Designing a nanobody against holo-[acyl-carrier-protein] synthase

The target is holo-[acyl-carrier-protein] synthase from an unclassified Candidatus Omnitrophota organism.

Target sequence: MIIGTGIDIIEVSRVKKALDIWGDKFLNRVFTKRELSYANKKKFPHENLAARFACKEAVLKAFGDTRVGVNLKNIEVLNDSKGKPEVILHEEARRFANKNKLNKIIVSMSHTNNYAVSNAILWRNEY

Starting nanobody, numbered sequentially along the chain: DVQLQASGGGSVQAGGSLRLSCVASQNVESFLEVGWYRQVPGSQRERVALIYFFRPSYAGSVEGRFTISRDNAKNSIYLQMNNLKPEDSAVYYCRAEDDDVYWGQGTQVTVSS

Predicted starting complex, target first:
């Protein structure tokens, strides 16, 4: 059954502004090395980073427990071999998922030059 | 060296409002994370509200009642606390983080029934 849903939209310019103000501190605080490596290979790295930021935010909103959401690196957005986005939870986010018997997180991301949007669906098997 | 000066605590009856202020010795936008924690005697400090870059985040017990904000021109972080309850009574601390963590001095909030 669905136990949570979240959606987030972000202006790409906010990611650019965060880079202007905080530089690597922003990148290393929000994204894992694997996420940065993937985004830096893209033609539009800011749009890619914005989509991943929105994805992390969407997952946090779907959790509903803001204590879990203070460290965005704990919600790692990677791509599988087919290029589909996949969420890996770490630390507090993983512990929250285990407590709630979360089986699956399904995410989707899209962006334009100006906006990125992501959604998340949390799913638990009925027992 | 970063200094945070918290103020605005006091005594109020249940249902009332208070606004906490925290003034930083440097540009508050330079921090990756700013926010408010609270502590009752005998317990650990607990998160109340944070701004992580431009995103506010709240503890479930205060969501809908408290609003965190930042005024970059005044180097200040605010916590507007509405519909206060006796369980909100605590010493409130502002916190800022870049590579290091900085804490302000506590300000007492007391809510009587």
């Amino acid at each position: 059954m669905i136990i949570g849903t979240g959606i987030d939209i972000i202006e790409v310019s906010r990611v650019k502004k965060a880079l202007d103000i905080w530089g690597d501190k922003f990148l290393n605080r929000v994204f894992t090395k694997r996420e940065l490596s993937y985004a830096n290979k893209k033609k539009f790295p800011h749009e890619n980073l914005a989509a991943r930021f929105a994805c992390k935010e969407a997952v946090l909103k779907a959790f509903g427990d803001t204590r879990v959401g203070v460290n965005l690196k704990n919600i790692e957005v990677l791509n599988d071999s087919k290029g589909k986005p996949e969420v890996i939870l770490h630390e507090e986010a993983r512990r929250f998922a285990n407590k709630n018997k979360l089986n699956k997180i399904i995410v989707s991301m899209s962006h334009t030059n100006n906006y990125a949007v992501s959604n998340a669906i949390l799913w638990r098997n009925e027992y | 060296d970063v200094q945070l000066q918290a103020s605005g605590g006091g005594s109020v009856q249940a249902g009332g409002s208070l606004r906490l202020s925290c003034v930083a010795s440097q540009n508050v936008e330079s921090f990756l994370e700013v926010g408010w924690y609270r502590q009752v005697p005998g317990s650990q400090r607990e998160r109340v509200a944070l701004i992580y870059f431009f995103r506010p985040s709240y503890a479930g017990s205060v969501e809908g009642r408290f609003t965190i904000s930042r005024d970059n021109a005044k180097n200040s972080i605010y916590l507007q606390m509405n519909n206060l309850k006796p369980e909100d009574s605590a010493v409130y601390y502002c916190r800022a983080e870049d590579d290091d963590v900085y804490w302000g001095q506590g300000t007492q909030v007391t809510v009587s029934s």

All structures and binding effects described here are computed predictions rather than measurements.

The first variant makes two replacements in the nanobody, p.Leu32Gln in CDR1 and p.Arg55Leu in CDR2. Leu32 rests against target Trp22 and Lys25, while Arg55 forms a salt bridge with target Glu57. Predicted affinity is about the same, so the starting design remains the template, the best design so far. The nanobody shifts position, with Gln32 hydrogen bonding to target Arg29 and Leu55 meeting target Arg14, Val15, Phe26 and Phe53. These new contacts may offset the lost salt bridge.

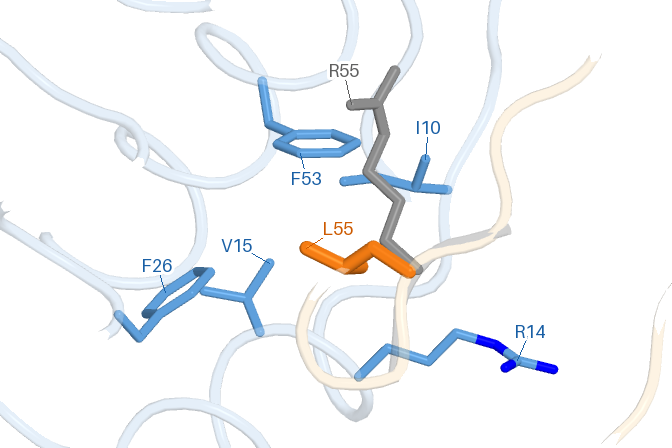
Replacement p.Arg55Leu near target Arg14, Val15, Phe26 and Phe53, with the old binder overlaid on the new pose, the old side chain gray, the new one orange and target residues blue. Only one of the repeated predictions is pictured each time, with dashes for its possible hydrogen bonds; the description keeps to bonds found in a majority of the models.

In p.Phe54Trp, the CDR2 residue replaced lies against target Ile10 and Arg14. The change is predicted to strengthen binding, and this variant becomes the template. Tryptophan keeps both contacts and also reaches target Val15, Ala18, Phe26 and Phe53. Its larger ring system probably fills this mostly nonpolar pocket more completely.

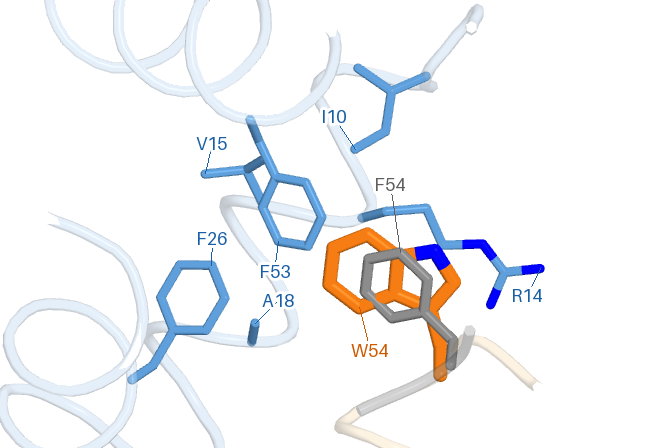
Replacement p.Phe54Trp with target Ile10, Arg14, Val15, Ala18, Phe26 and Phe53.

In CDR3, p.Glu97Tyr removes a glutamate that forms a salt bridge with target Arg29. The modelled interface is essentially no better or worse, and Glu97 stays. Tyrosine lies against the same arginine. Aromatic rings can interact favorably with a guanidinium group, which may compensate for the missing charge pair.

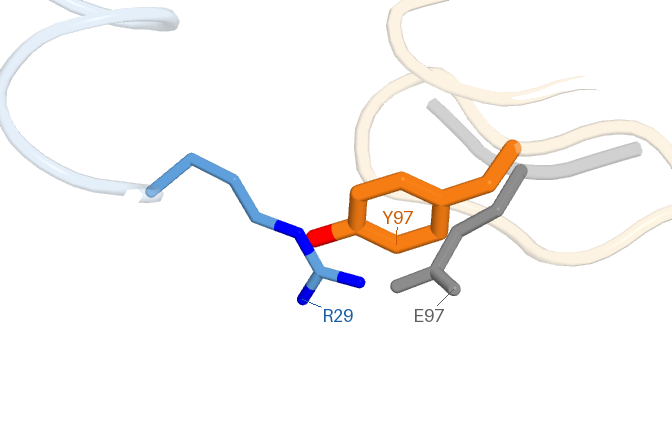
Replacement p.Glu97Tyr beside target Arg29.

The next variant combines p.Ser30Val and p.Arg55Glu. Ser30, in CDR1, only grazes target Trp22. Arg55 in the current template pairs with target Asp8 and Glu57 and contacts target Phe53, although it also lies near the positive target Lys61. Predicted affinity is lower, and neither replacement is kept. Val30 makes a backbone hydrogen bond to Trp22, while Glu55 puts a negative charge beside the two acidic residues. Turning attraction into repulsion is the likely cause, though the two effects are not separated.

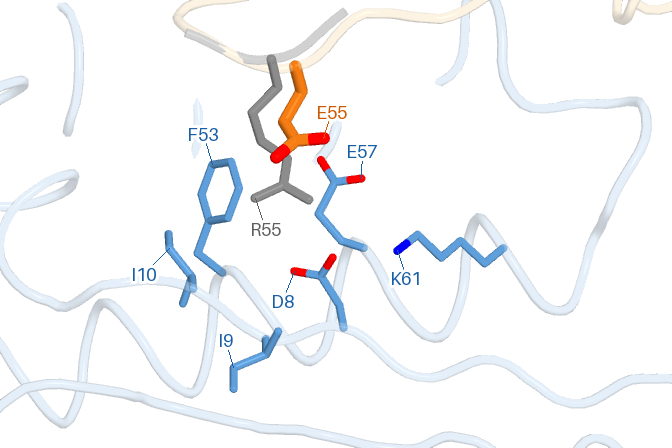
Replacement p.Arg55Glu near target Asp8, Phe53, Glu57 and Lys61.

With p.Trp54Gln, a polar amide takes the place of the ring that touches target Ile10, Arg14, Val15, Ala18, Phe26 and Phe53. This is predicted to weaken binding greatly, and the template stands. The variant has no reliable modelled placement on the target. Glutamine presumably offers too little nonpolar surface to anchor the loop.

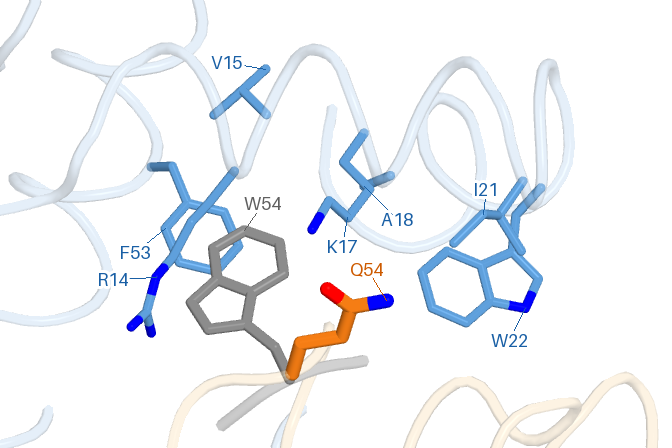
Replacement p.Trp54Gln with target Arg14, Val15, Ala18, Trp22 and Phe53.

The replacements p.Pro56Thr and p.Ser57Ala alter neighboring CDR2 residues, neither of which touches the target consistently. The modelled interface improves, and both enter the template. Thr56 still has no stable partner, and Ala57 merely brushes target Thr66, so contacts do not explain the gain. Removing proline could let the loop settle differently, but neither replacement can be credited alone.

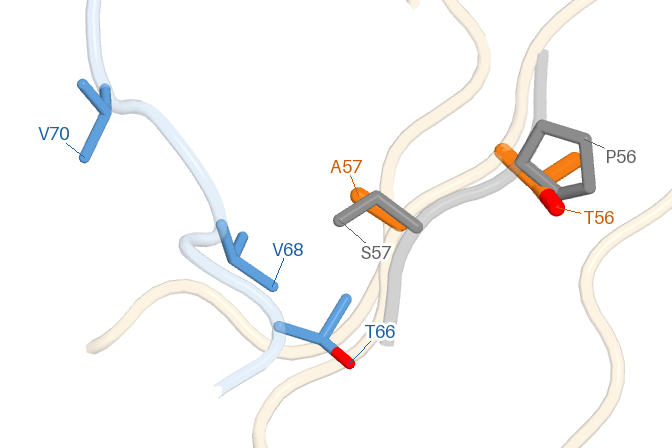
Replacements p.Pro56Thr and p.Ser57Ala near target Thr66, Val68 and Val70.

Back in CDR1, p.Leu32Lys replaces the leucine lying against target Trp22 and Lys25. Predicted affinity is much lower, so leucine is retained. Lysine makes only glancing contact with those residues, and the salt bridge from nanobody Glu97 to target Arg29 disappears. A positive charge is probably unwelcome near Lys25 and Arg29, a problem the neutral glutamine tried earlier would not have.

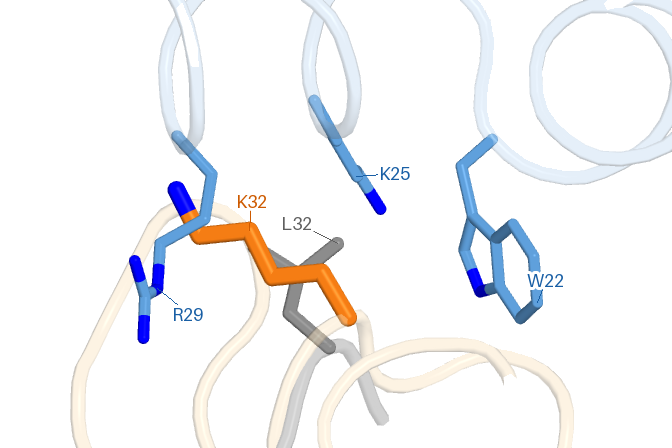
Replacement p.Leu32Lys with target Trp22, Lys25 and Arg29.

The replacement p.Phe53Lys concerns the nanobody's own Phe53, a CDR2 residue nestled among target Trp22, Phe26, Arg29 and Val30. The modelled interface deteriorates sharply, and the variant is set aside. No dependable bound arrangement emerges. Lysine would remove an aromatic ring from largely hydrophobic surroundings and bring a positive charge close to Arg29, both plausible penalties.

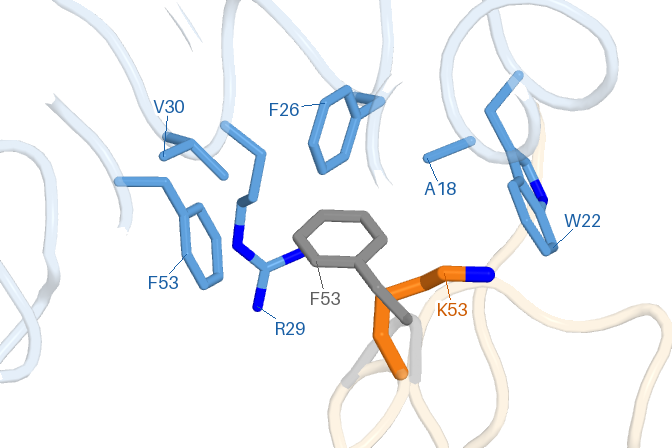
Replacement p.Phe53Lys among target Trp22, Phe26, Arg29 and Val30.

Farther along CDR2, p.Tyr58Lys changes a residue that only skims target Thr66 in the template. Predicted affinity hardly moves, and Tyr58 stays. Lys58 forms a backbone hydrogen bond to Thr66. Such a bond does not call for a particular side chain, and the position seems too peripheral to matter much.

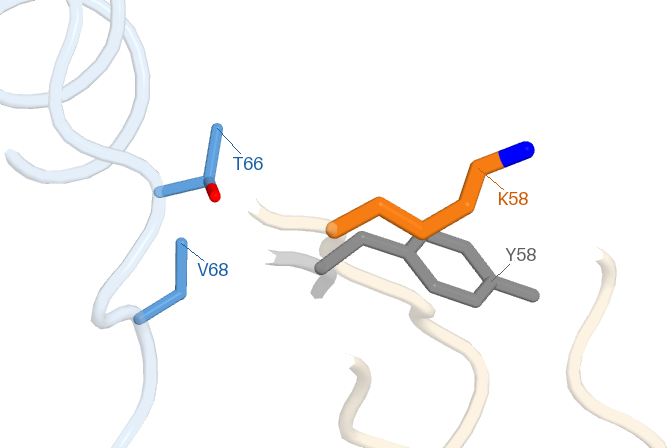
Replacement p.Tyr58Lys near target Thr66 and Val68.

In p.Trp54Tyr, another aromatic residue replaces the tryptophan that contacts target Arg14, Val15, Ala18, Phe26 and Phe53. The variant is predicted to weaken binding substantially and is not adopted. Tyrosine contacts only target Arg14 and Lys17. Meanwhile, nanobody Phe53 leaves target Trp22, Arg29 and Val30 for Ile10 and Arg14. Since phenylalanine is tolerated at position 54, the hydroxyl group is a likely culprit: it may be hard to bury in the pocket, displacing both rings.

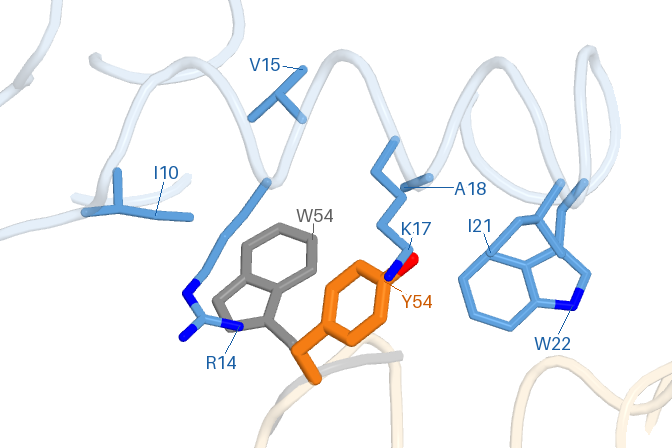
Replacement p.Trp54Tyr with target Ile10, Arg14, Val15, Lys17 and Ala18.

Two tryptophans arrive together in p.Phe53Trp and p.Glu97Trp. In the template, nanobody Phe53 contacts target Trp22, Phe26, Arg29 and Val30, and Glu97 pairs with Arg29. Predicted affinity is far lower, leaving the template as it is. Trp53 keeps the old partners and adds target Phe53, while Trp97 rests on Arg29 without a salt bridge. The contacts do not readily explain so large a loss. Crowding is possible, and the tolerance of tyrosine at 97 casts some suspicion on position 53, but neither replacement is tested alone.

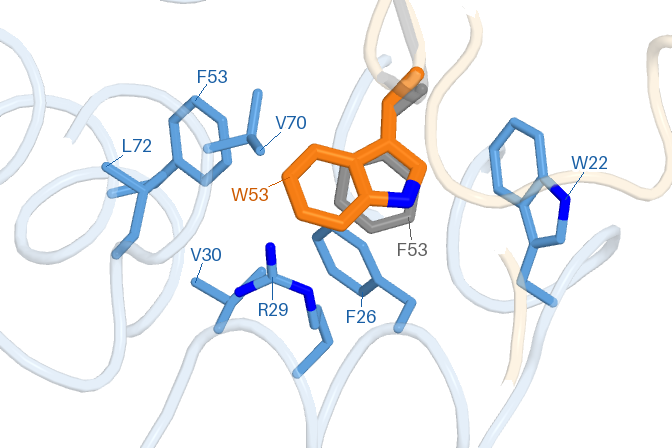
Replacement p.Phe53Trp with target Trp22, Phe26, Arg29, Val30 and Phe53.

The replacement p.Tyr58Asp puts an acid in place of the tyrosine at the edge of target Thr66. The modelled interface is about as good as before, and the template does not change. Aspartate makes only marginal contact with target Val68. With aromatic, positive and negative side chains all faring alike, this position appears to contribute little through its side chain.

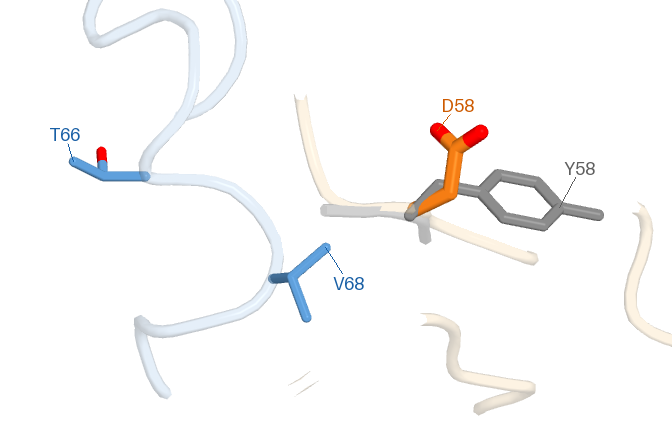
Replacement p.Tyr58Asp near target Thr66 and Val68.

In CDR1, p.Glu29Leu replaces a glutamate whose one steady contact in the template is a backbone hydrogen bond to target Trp22. Predicted affinity is higher, and the variant becomes the new template. Leucine preserves that bond and also lays its side chain against Trp22. Covering the indole ring with a nonpolar group probably supplies the gain, at little cost because the glutamate no longer has the salt bridge to target Lys17 seen in the starting design.

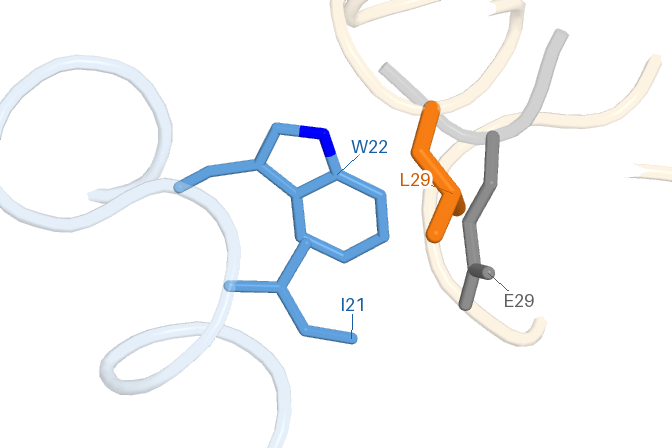
Replacement p.Glu29Leu beside target Ile21 and Trp22.

Now p.Arg55Leu is tested alone, removing the arginine that pairs with target Asp8 and Glu57 and touches target Phe53. It is predicted to weaken binding, so Arg55 is kept. Leucine retains only the contact with target Phe53, and the lost salt bridges are the likely cost. In the first variant, the same leucine accompanied Gln32 and Phe54 in a shifted pose, where it reached a nonpolar pocket that Trp54 now occupies. This may explain the different outcomes.

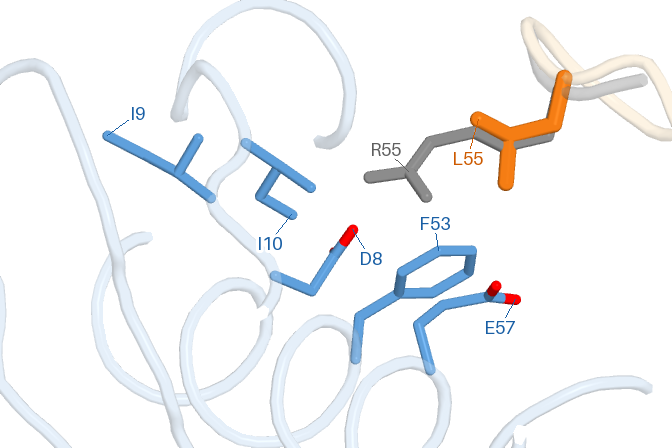
Replacement p.Arg55Leu near target Asp8, Phe53 and Glu57.

Another variant pairs p.Phe53Pro with p.Glu97Leu, replacing the ring held among target Trp22, Phe26, Arg29 and Val30 and the acid paired with Arg29. The modelled interface deteriorates severely, and both replacements are dropped. The binding position is too uncertain to assign contacts. Proline removes the aromatic surface and constrains the backbone, while leucine cannot form a salt bridge, so either or both could be responsible.

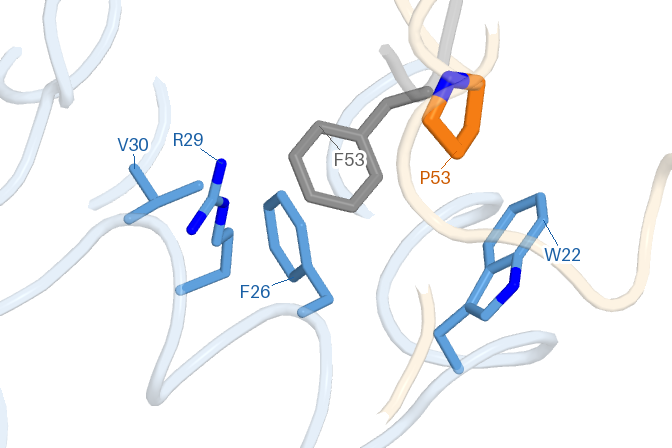
Replacement p.Phe53Pro with target Trp22, Phe26, Arg29 and Val30.

The replacements p.Leu29Glu and p.Trp54Phe restore two starting residues. Leu29 lies on target Trp22, and Trp54 contacts target Arg14, Val15, Ala18, Phe26 and Phe53. Predicted affinity is lower, and the template is retained. Glu29 keeps the backbone hydrogen bond but rests against target Ile21 instead of Trp22. Phe54 reaches all of tryptophan's partners as well as target Ile10, while nanobody Arg55 loses its salt bridge to target Glu57 and gains a hydrogen bond to the backbone of target Ile9. The decline agrees with the earlier single replacements and suggests that touching the same residues need not mean fitting them equally well.

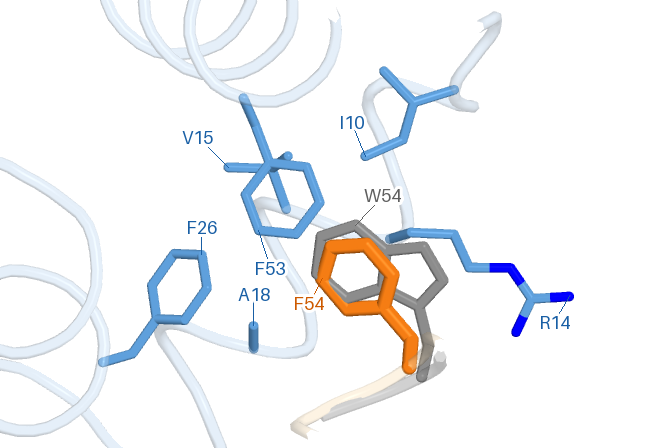
Replacement p.Trp54Phe with target Ile10, Arg14, Val15, Ala18, Phe26 and Phe53.

The best design overall carries p.Glu29Leu, p.Phe54Trp, p.Pro56Thr and p.Ser57Ala. Its predicted affinity is far higher than that of the starting nanobody, and its interface is modelled with confidence.

Final sequence: DVQLQASGGGSVQAGGSLRLSCVASQNVLSFLEVGWYRQVPGSQRERVALIYFWRTAYAGSVEGRFTISRDNAKNSIYLQMNNLKPEDSAVYYCRAEDDDVYWGQGTQVTVSS

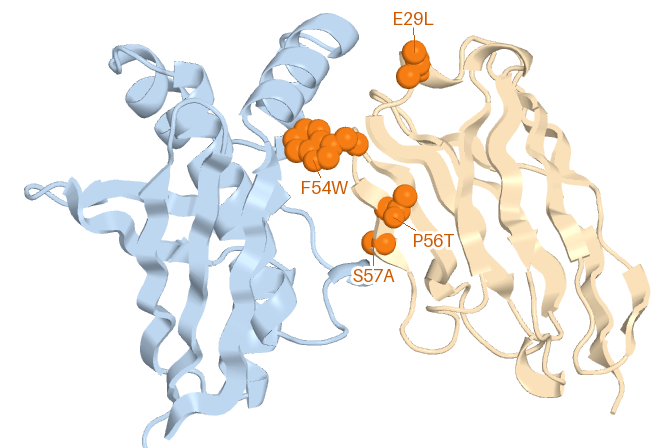
The final complex, with the target pale blue, the nanobody pale orange and the side chains that differ from the start shown as orange spheres.

For this target, the predictions favor two adjacent aromatic anchors in CDR2: phenylalanine at nanobody position 53, against target Trp22, Phe26, Arg29 and Val30, and tryptophan at 54, against target Arg14, Val15, Ala18, Phe26 and Phe53. Around them, they favor leucines at 29 and 32 to cover target Trp22, and arginine at 55 to meet target Asp8 and Glu57. Nanobody Glu33 and Glu97 both pair with target Arg29, although Glu33 is never varied and tyrosine serves about as well at 97. Thr56 and Ala57 are favored as a pair, while position 58 is permissive. The predictions argue against lysine at 32 or 53, against glutamine or tyrosine at 54, and against giving up the positive charge at 55 in this pose. Tryptophan or proline at 53 and an acid at 55 also look unfavorable, though each is seen only alongside a second replacement.